Nanobody design against a Streptomyces nucleotidyltransferase domain-containing protein

The target is a nucleotidyltransferase domain-containing protein from Streptomyces, and the sequence used may be just one domain of it. The site is a largely hydrophobic surface formed by strands and their neighbouring helices and loops. All structures and binding effects described here are computed predictions, not laboratory measurements.

Target sequence: MTPTLVDPHAVPAVLRPYFTELVRRTHRLCGARLVSVVAVGSVALGDYRHGRSDVDVTVVLDGPPPASLLLDLAAELAHPALPCPAAGLELAVYDVGFAARPSGDAGYLLDLNTGPLLPFAGQVAGADAP

Starting nanobody: EVQLVESGGGLVQAGGFLRLSCELRGSTLSGYPVAWFRQAPGKEREFVAGMNALGRSFEFVKGRFTISRDNAKSTVYLQMSSLKPEDTAIYFCARARRPGDVLITFDLAYWGRGTQVTVSS

A model of the two together, with the target as the first chain:
């Protein structure tokens, strides 16, 4: 059975204020670097189950930002600063020039996992670079 | 009525290539972010590639898949190369509801029915 593939209003009402603010903060901090905000997984399919599902987001930037921008973004999007109404937020930031490699480095600029039970667990790739 | 019609899918051997097309009917493509998604059996739909309204693209399968568009033909393309069995899926194109520079996938409002890509080993 093929799942329902078209849902022009897939974002559940309970998530709309959260996504709106997430996008607003991301745009404010990233400015012209911001290329896309990609919601994936159950939210993208309209298959979201409140109380059970995570929110999965990918942010794509044009050009690598300074590490301080990524740290500010993580701090502003983490659950203490922006309470997640879902089971949690899994957010990754990539550069638009990212080459999808089957192996090697992580490929992300920022990996943030946060939510009601995990206030902050994030990693900026190369954050302590000299 | 805004409609997206994908084509170009089919059966191909591993290592092969395909070019998917997505024709937009009933509206303009220019000024709108677009994206390709795919869904394999038993899996969630996943983002493959997107292009904002300014022509900046991001491919999750970079190095093998490339998104492009031809606004004059109202068509979005996905060039697929070095295909692998794990690329087997239904591929969907989508366009944003509103014009805007940034691709925000939860604003994608128009989706095609998809085209099947099957990659045999």

Numbering runs sequentially along each chain, not by an antibody scheme. Initially, the binder's CDR3 lies along the target strand from V35 to A39, its CDR2 residue R56 forms a salt bridge with target D62, and its framework adds contacts. Each round modifies the baseline, meaning the best design so far.

Round 1. Changing A to F at position 109 in CDR3 leaves predicted binding about the same. The alanine only grazes target P8, and the phenylalanine finds no lasting partner. The pose shifts and adds contacts, including binder W111 with target H9, but brings no net benefit. The baseline stays.

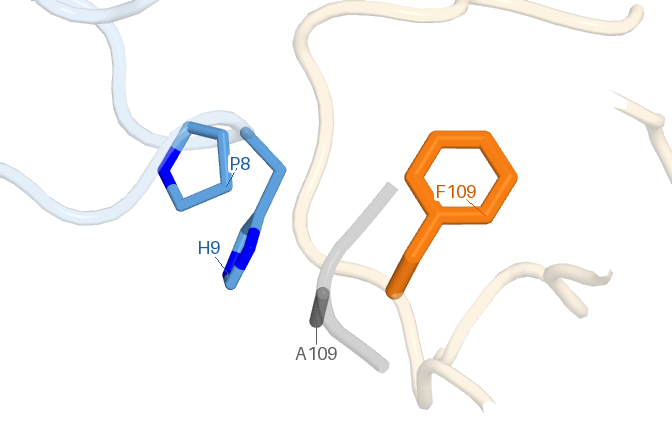
A to F at position 109, with the old side chain gray, the new one orange, and target P8 and H9 blue. In every panel, a dashed line is a polar contact in that particular model; a bond that most other predictions lack is treated as absent in the text.

Round 2. Two CDR3 changes, I to L at position 104 and T to I at position 105, make a far poorer predicted binder and are dropped. In the baseline, I104 rests against target V23, while T105 pairs its backbone with target V37, touches V38 and hydrogen-bonds to the backbone of A39. The variant cannot be placed reliably, and this round does not separate the two effects.

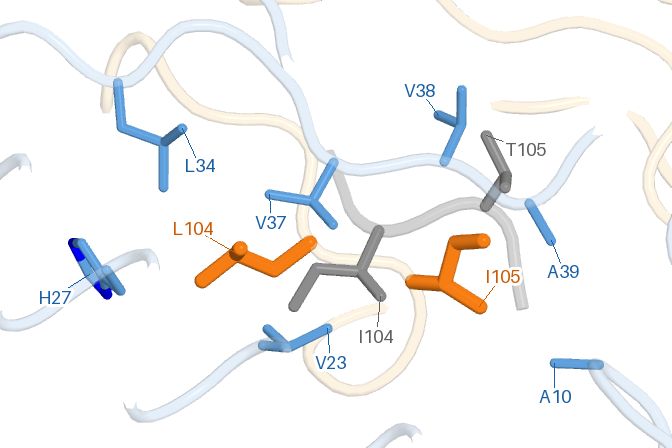
I to L at position 104 and T to I at position 105, with target V23, V37, V38 and A39.

Round 3. With L to R at position 103 and L to M at position 108, both in CDR3, predicted binding is much weaker. Binder L103 forms backbone hydrogen bonds with target V35 and V37 and lies against S36, whereas binder L108 only brushes target P8. No dependable pose emerges. A charge may be unwelcome beside this valine-rich strand, though the methionine could contribute. Neither is kept.

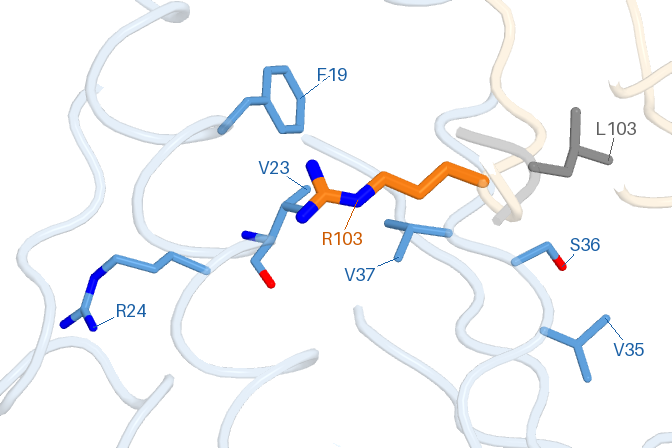
L to R at position 103, laid onto the baseline pose, with target F19, V23, R24 and V35 to V37.

Round 4. On its own, I to L at position 104 gives weaker predicted binding and is set aside. Where isoleucine meets target V23 on a helix, leucine leaves the pose uncertain. The two are equal in size and both hydrophobic, so the fit may depend on isoleucine's branch near the backbone, which also favors an extended strand.

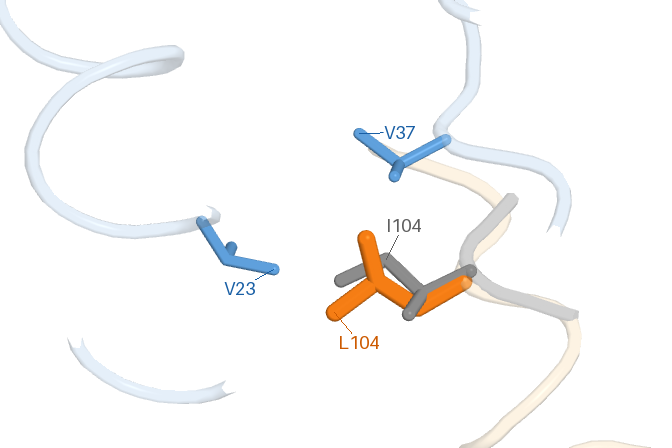
I to L at position 104, with target V23 and V37.

Round 5. Changing F to W at position 106 in CDR3 yields a better predicted binder, which becomes the baseline. Tryptophan keeps phenylalanine's contacts with target V11, F19 and V23 and adds V37 and A39. Its larger ring probably fills the hydrophobic space between helix and strand more completely. The pose also shifts: binder F60 meets target V40, for example, and binder R45 trades target L45 for P8.

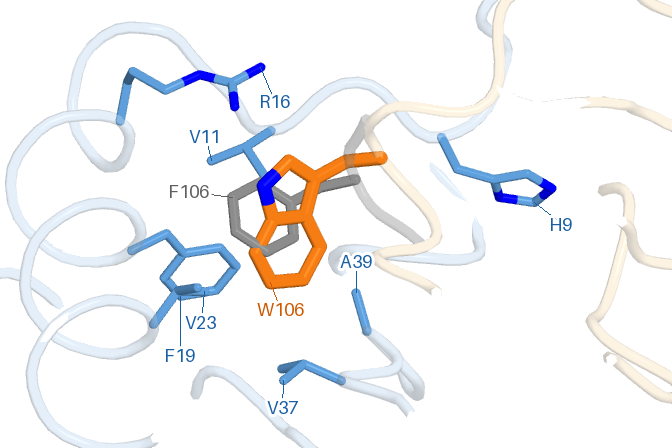
F to W at position 106, with target V11, F19, V23, V37 and A39.

Round 6. Combining S to Q at position 57 in CDR2 with T to I at position 105 makes predicted binding much weaker, so both are discarded. The variant has no trustworthy pose. Binder S57 scarcely reaches target V96, making T105, with its bonds to the target strand, the likelier source of the loss.

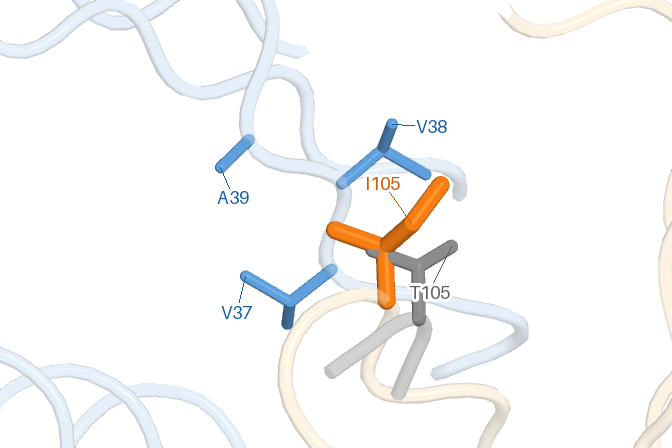
T to I at position 105, with target V37, V38 and A39.

Round 7. After D to P at position 101 in CDR3, predicted binding is essentially unchanged, and the baseline stands. Both residues only skim target V35, suggesting that this position needs neither charge nor much flexibility. Framework contacts from R45 to target P8 and from F60 to target V40 disappear without evident cost.

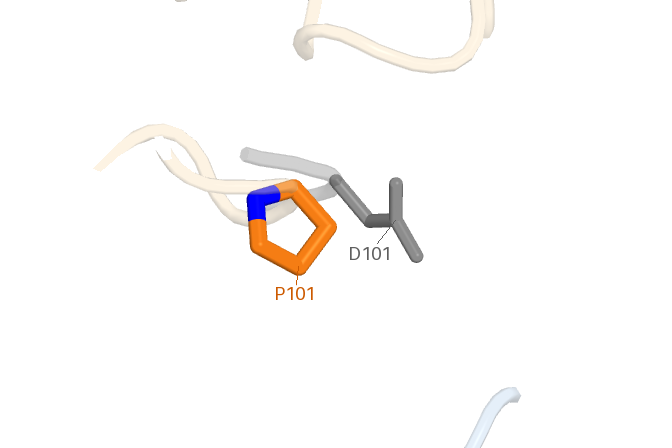
D to P at position 101, with no target residue near enough to draw.

Round 8. Changing T to K at position 105 produces a far poorer predicted binder, which is not kept. Threonine's close fit against target V37 to A39 gives way to an unresolved pose. Lysine can donate hydrogen bonds, but its long, charged side chain is probably a poor substitute for a hydroxyl held near the backbone.

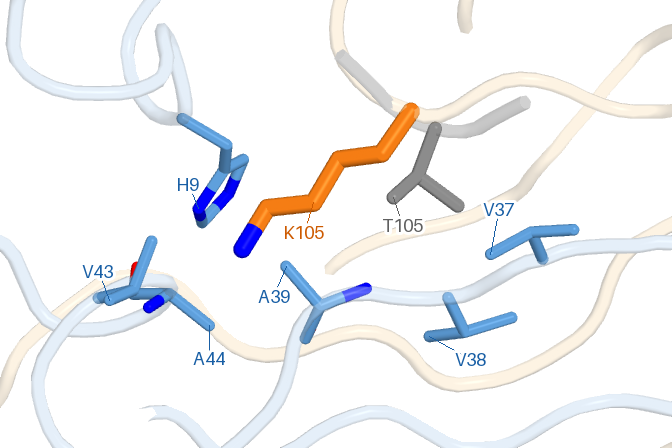
T to K at position 105, laid onto the baseline pose, with target H9, V37 to A39, V43 and A44.

Round 9. Together, D to N at position 101 and Y to V at position 110 leave predicted binding about level. Asparagine, like aspartate, hardly touches target V35, and CDR3 position 110 has no persistent contact before or after. Both appear peripheral. The same framework contacts lapse as in round 7, and neither change is carried forward.

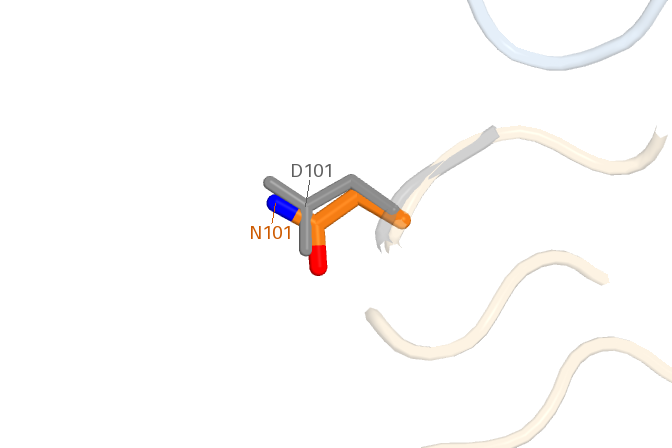
D to N at position 101, with no target residue within drawing distance.

Round 10. With E to K at position 59 in CDR2, predicted binding is far weaker, and glutamate stays. It makes only glancing contact with target A99, as lysine does with A99 and A100. These contacts do not explain the loss. Reversing the charge might disturb the binder's own loop or its wider electrostatics.

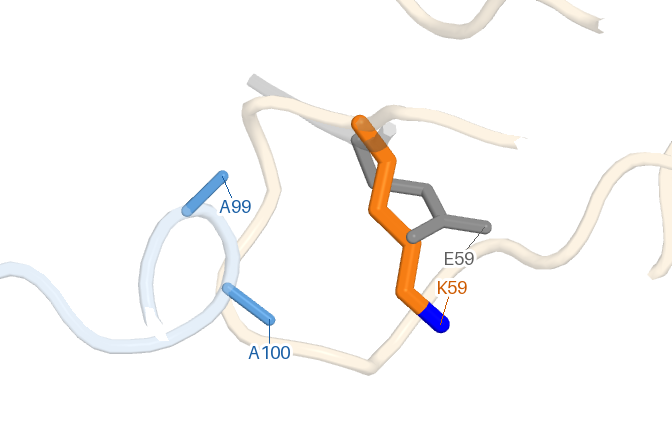
E to K at position 59, with target A99 and A100.

Round 11. The CDR3 pair R to E at position 97 and D to E at position 107 gives stronger predicted binding, and both enter the baseline. Neither position holds a target contact before or after, while binder F60 and W111 lose contact with target V40 and P8, respectively. The contacts leave the gain unexplained. Added negative charge or altered loop shape may help, but neither change can be credited alone.

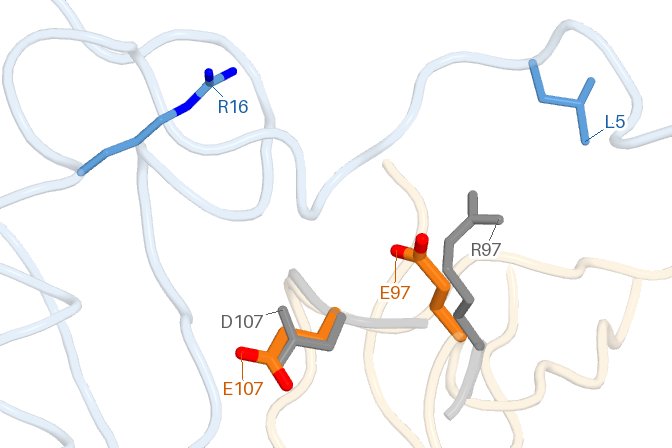
R to E at position 97 and D to E at position 107, with target L5 and R16.

Round 12. Made alone, T to I at position 105 gives a much poorer predicted binder and is rejected. The arrangement along target V37 to A39 is no longer reliably recovered. Isoleucine retains threonine's branching but is larger and lacks the hydroxyl, which points to crowding, loss of the hydrogen bond to A39, or both. This change could account for rounds 2 and 6.

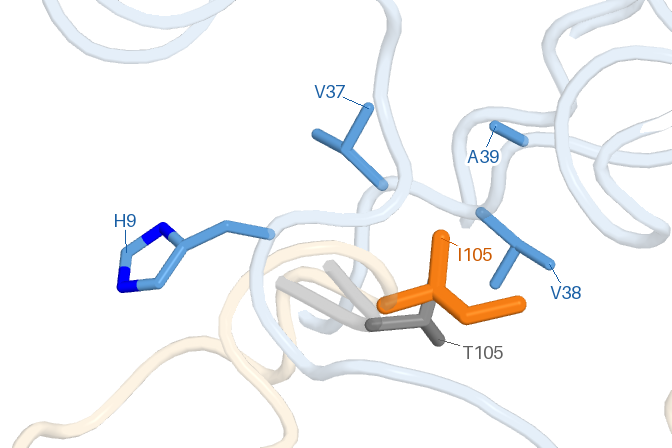
T to I at position 105, with target H9, V37, V38 and A39.

Round 13. Changing Y to H at position 110 makes no appreciable difference to predicted binding, so tyrosine remains. Neither ring engages the target consistently, which agrees with the tolerance for valine in round 9.

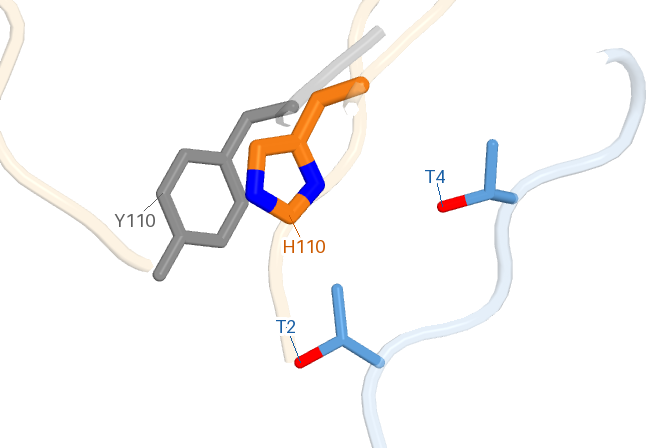
Y to H at position 110, with target T2 and T4.

Round 14. With T to Y at position 105, predicted binding is much weaker, and the baseline holds. No convincing pose replaces threonine's pairing with the target strand. Tyrosine has a hydroxyl, but at the far end of a bulky ring, presumably out of place for bonding to target A39.

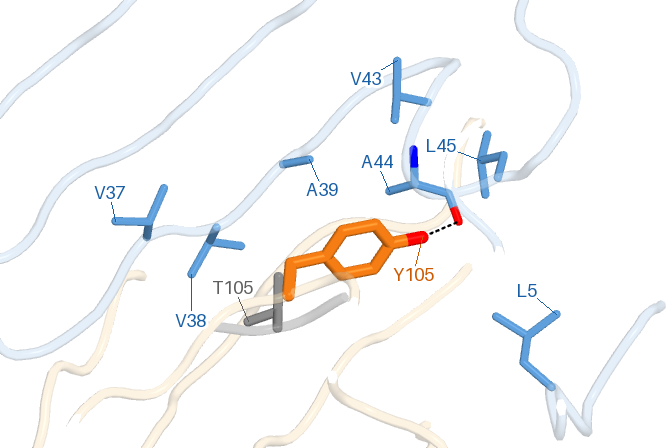
T to Y at position 105, with target V37 to A39 and V43 to L45.

Round 15. Pairing N to I at position 52 in CDR2 with L to F at position 103 makes a far poorer predicted binder, and both are dropped. Binder N52 touches target V35, which also bonds to the backbone of binder L103. The variant's placement is uncertain. Either the lost polar group or the added ring could upset this end of the strand pairing.

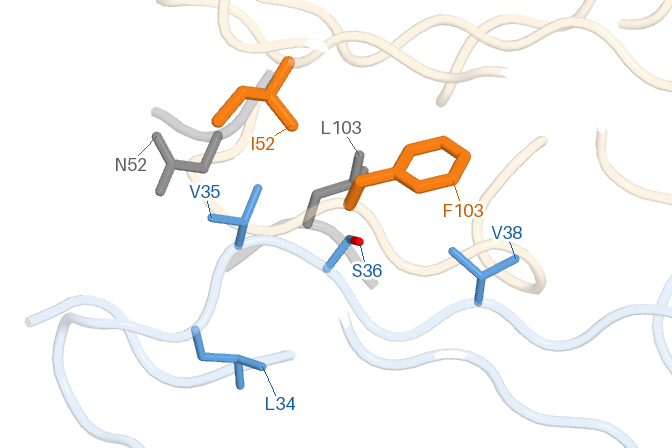
N to I at position 52 and L to F at position 103, with target L34, V35, S36 and V38.

Round 16. Changing A to G at position 53 in CDR2 makes predicted binding stronger, and the change is kept. Neither residue has a stable target contact, but nearby binder R56 and F58 both gain contact with target V96. Glycine's backbone freedom may let the loop settle closer.

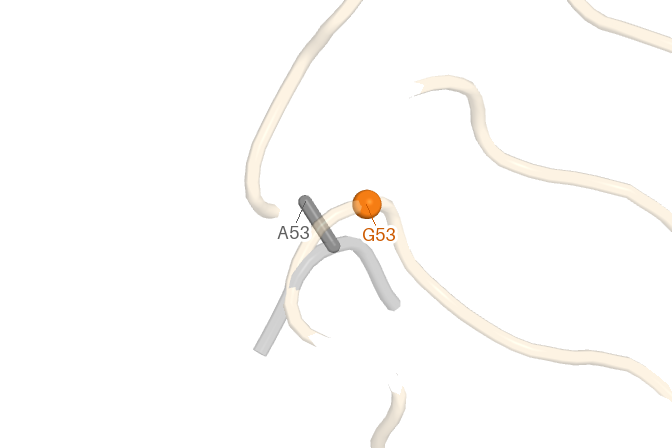
A to G at position 53, with no target residue close enough to show.

The best design carries F to W at position 106, R to E at position 97, D to E at position 107 and A to G at position 53. It is a far better predicted binder than the start, with an interface modelled at moderate confidence.

Final nanobody: EVQLVESGGGLVQAGGFLRLSCELRGSTLSGYPVAWFRQAPGKEREFVAGMNGLGRSFEFVKGRFTISRDNAKSTVYLQMSSLKPEDTAIYFCARAERPGDVLITWELAYWGRGTQVTVSS

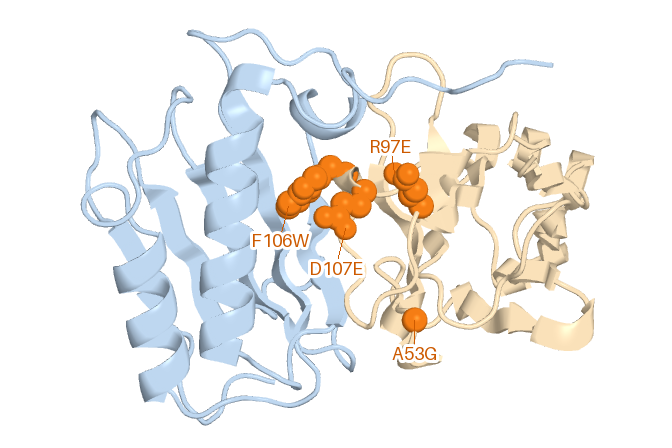
The whole final complex, with the target pale blue, the binder pale orange and the changed side chains as orange spheres.

The predictions favor a binder whose CDR3 positions 102 to 106 run along the target strand, held by backbone hydrogen bonds from 103 and 105. They prefer isoleucine at 104 against target V23, small polar threonine at 105 beside target A39, and tryptophan's large ring at 106 among target V11, F19, V23 and V37. Leucine at 103 and asparagine at 52 are prudent to retain, though neither is changed alone. In CDR2, R56 supplies the salt bridge to target D62 and F58 covers target V60 and V96, apparently helped by glycine at 53. Glutamates at 97 and 107 are favored as a pair, while the changes tried at 101, 109 and 110 matter little. The predictions argue against leucine at 104, lysine at 59 and, most consistently, larger side chains at 105.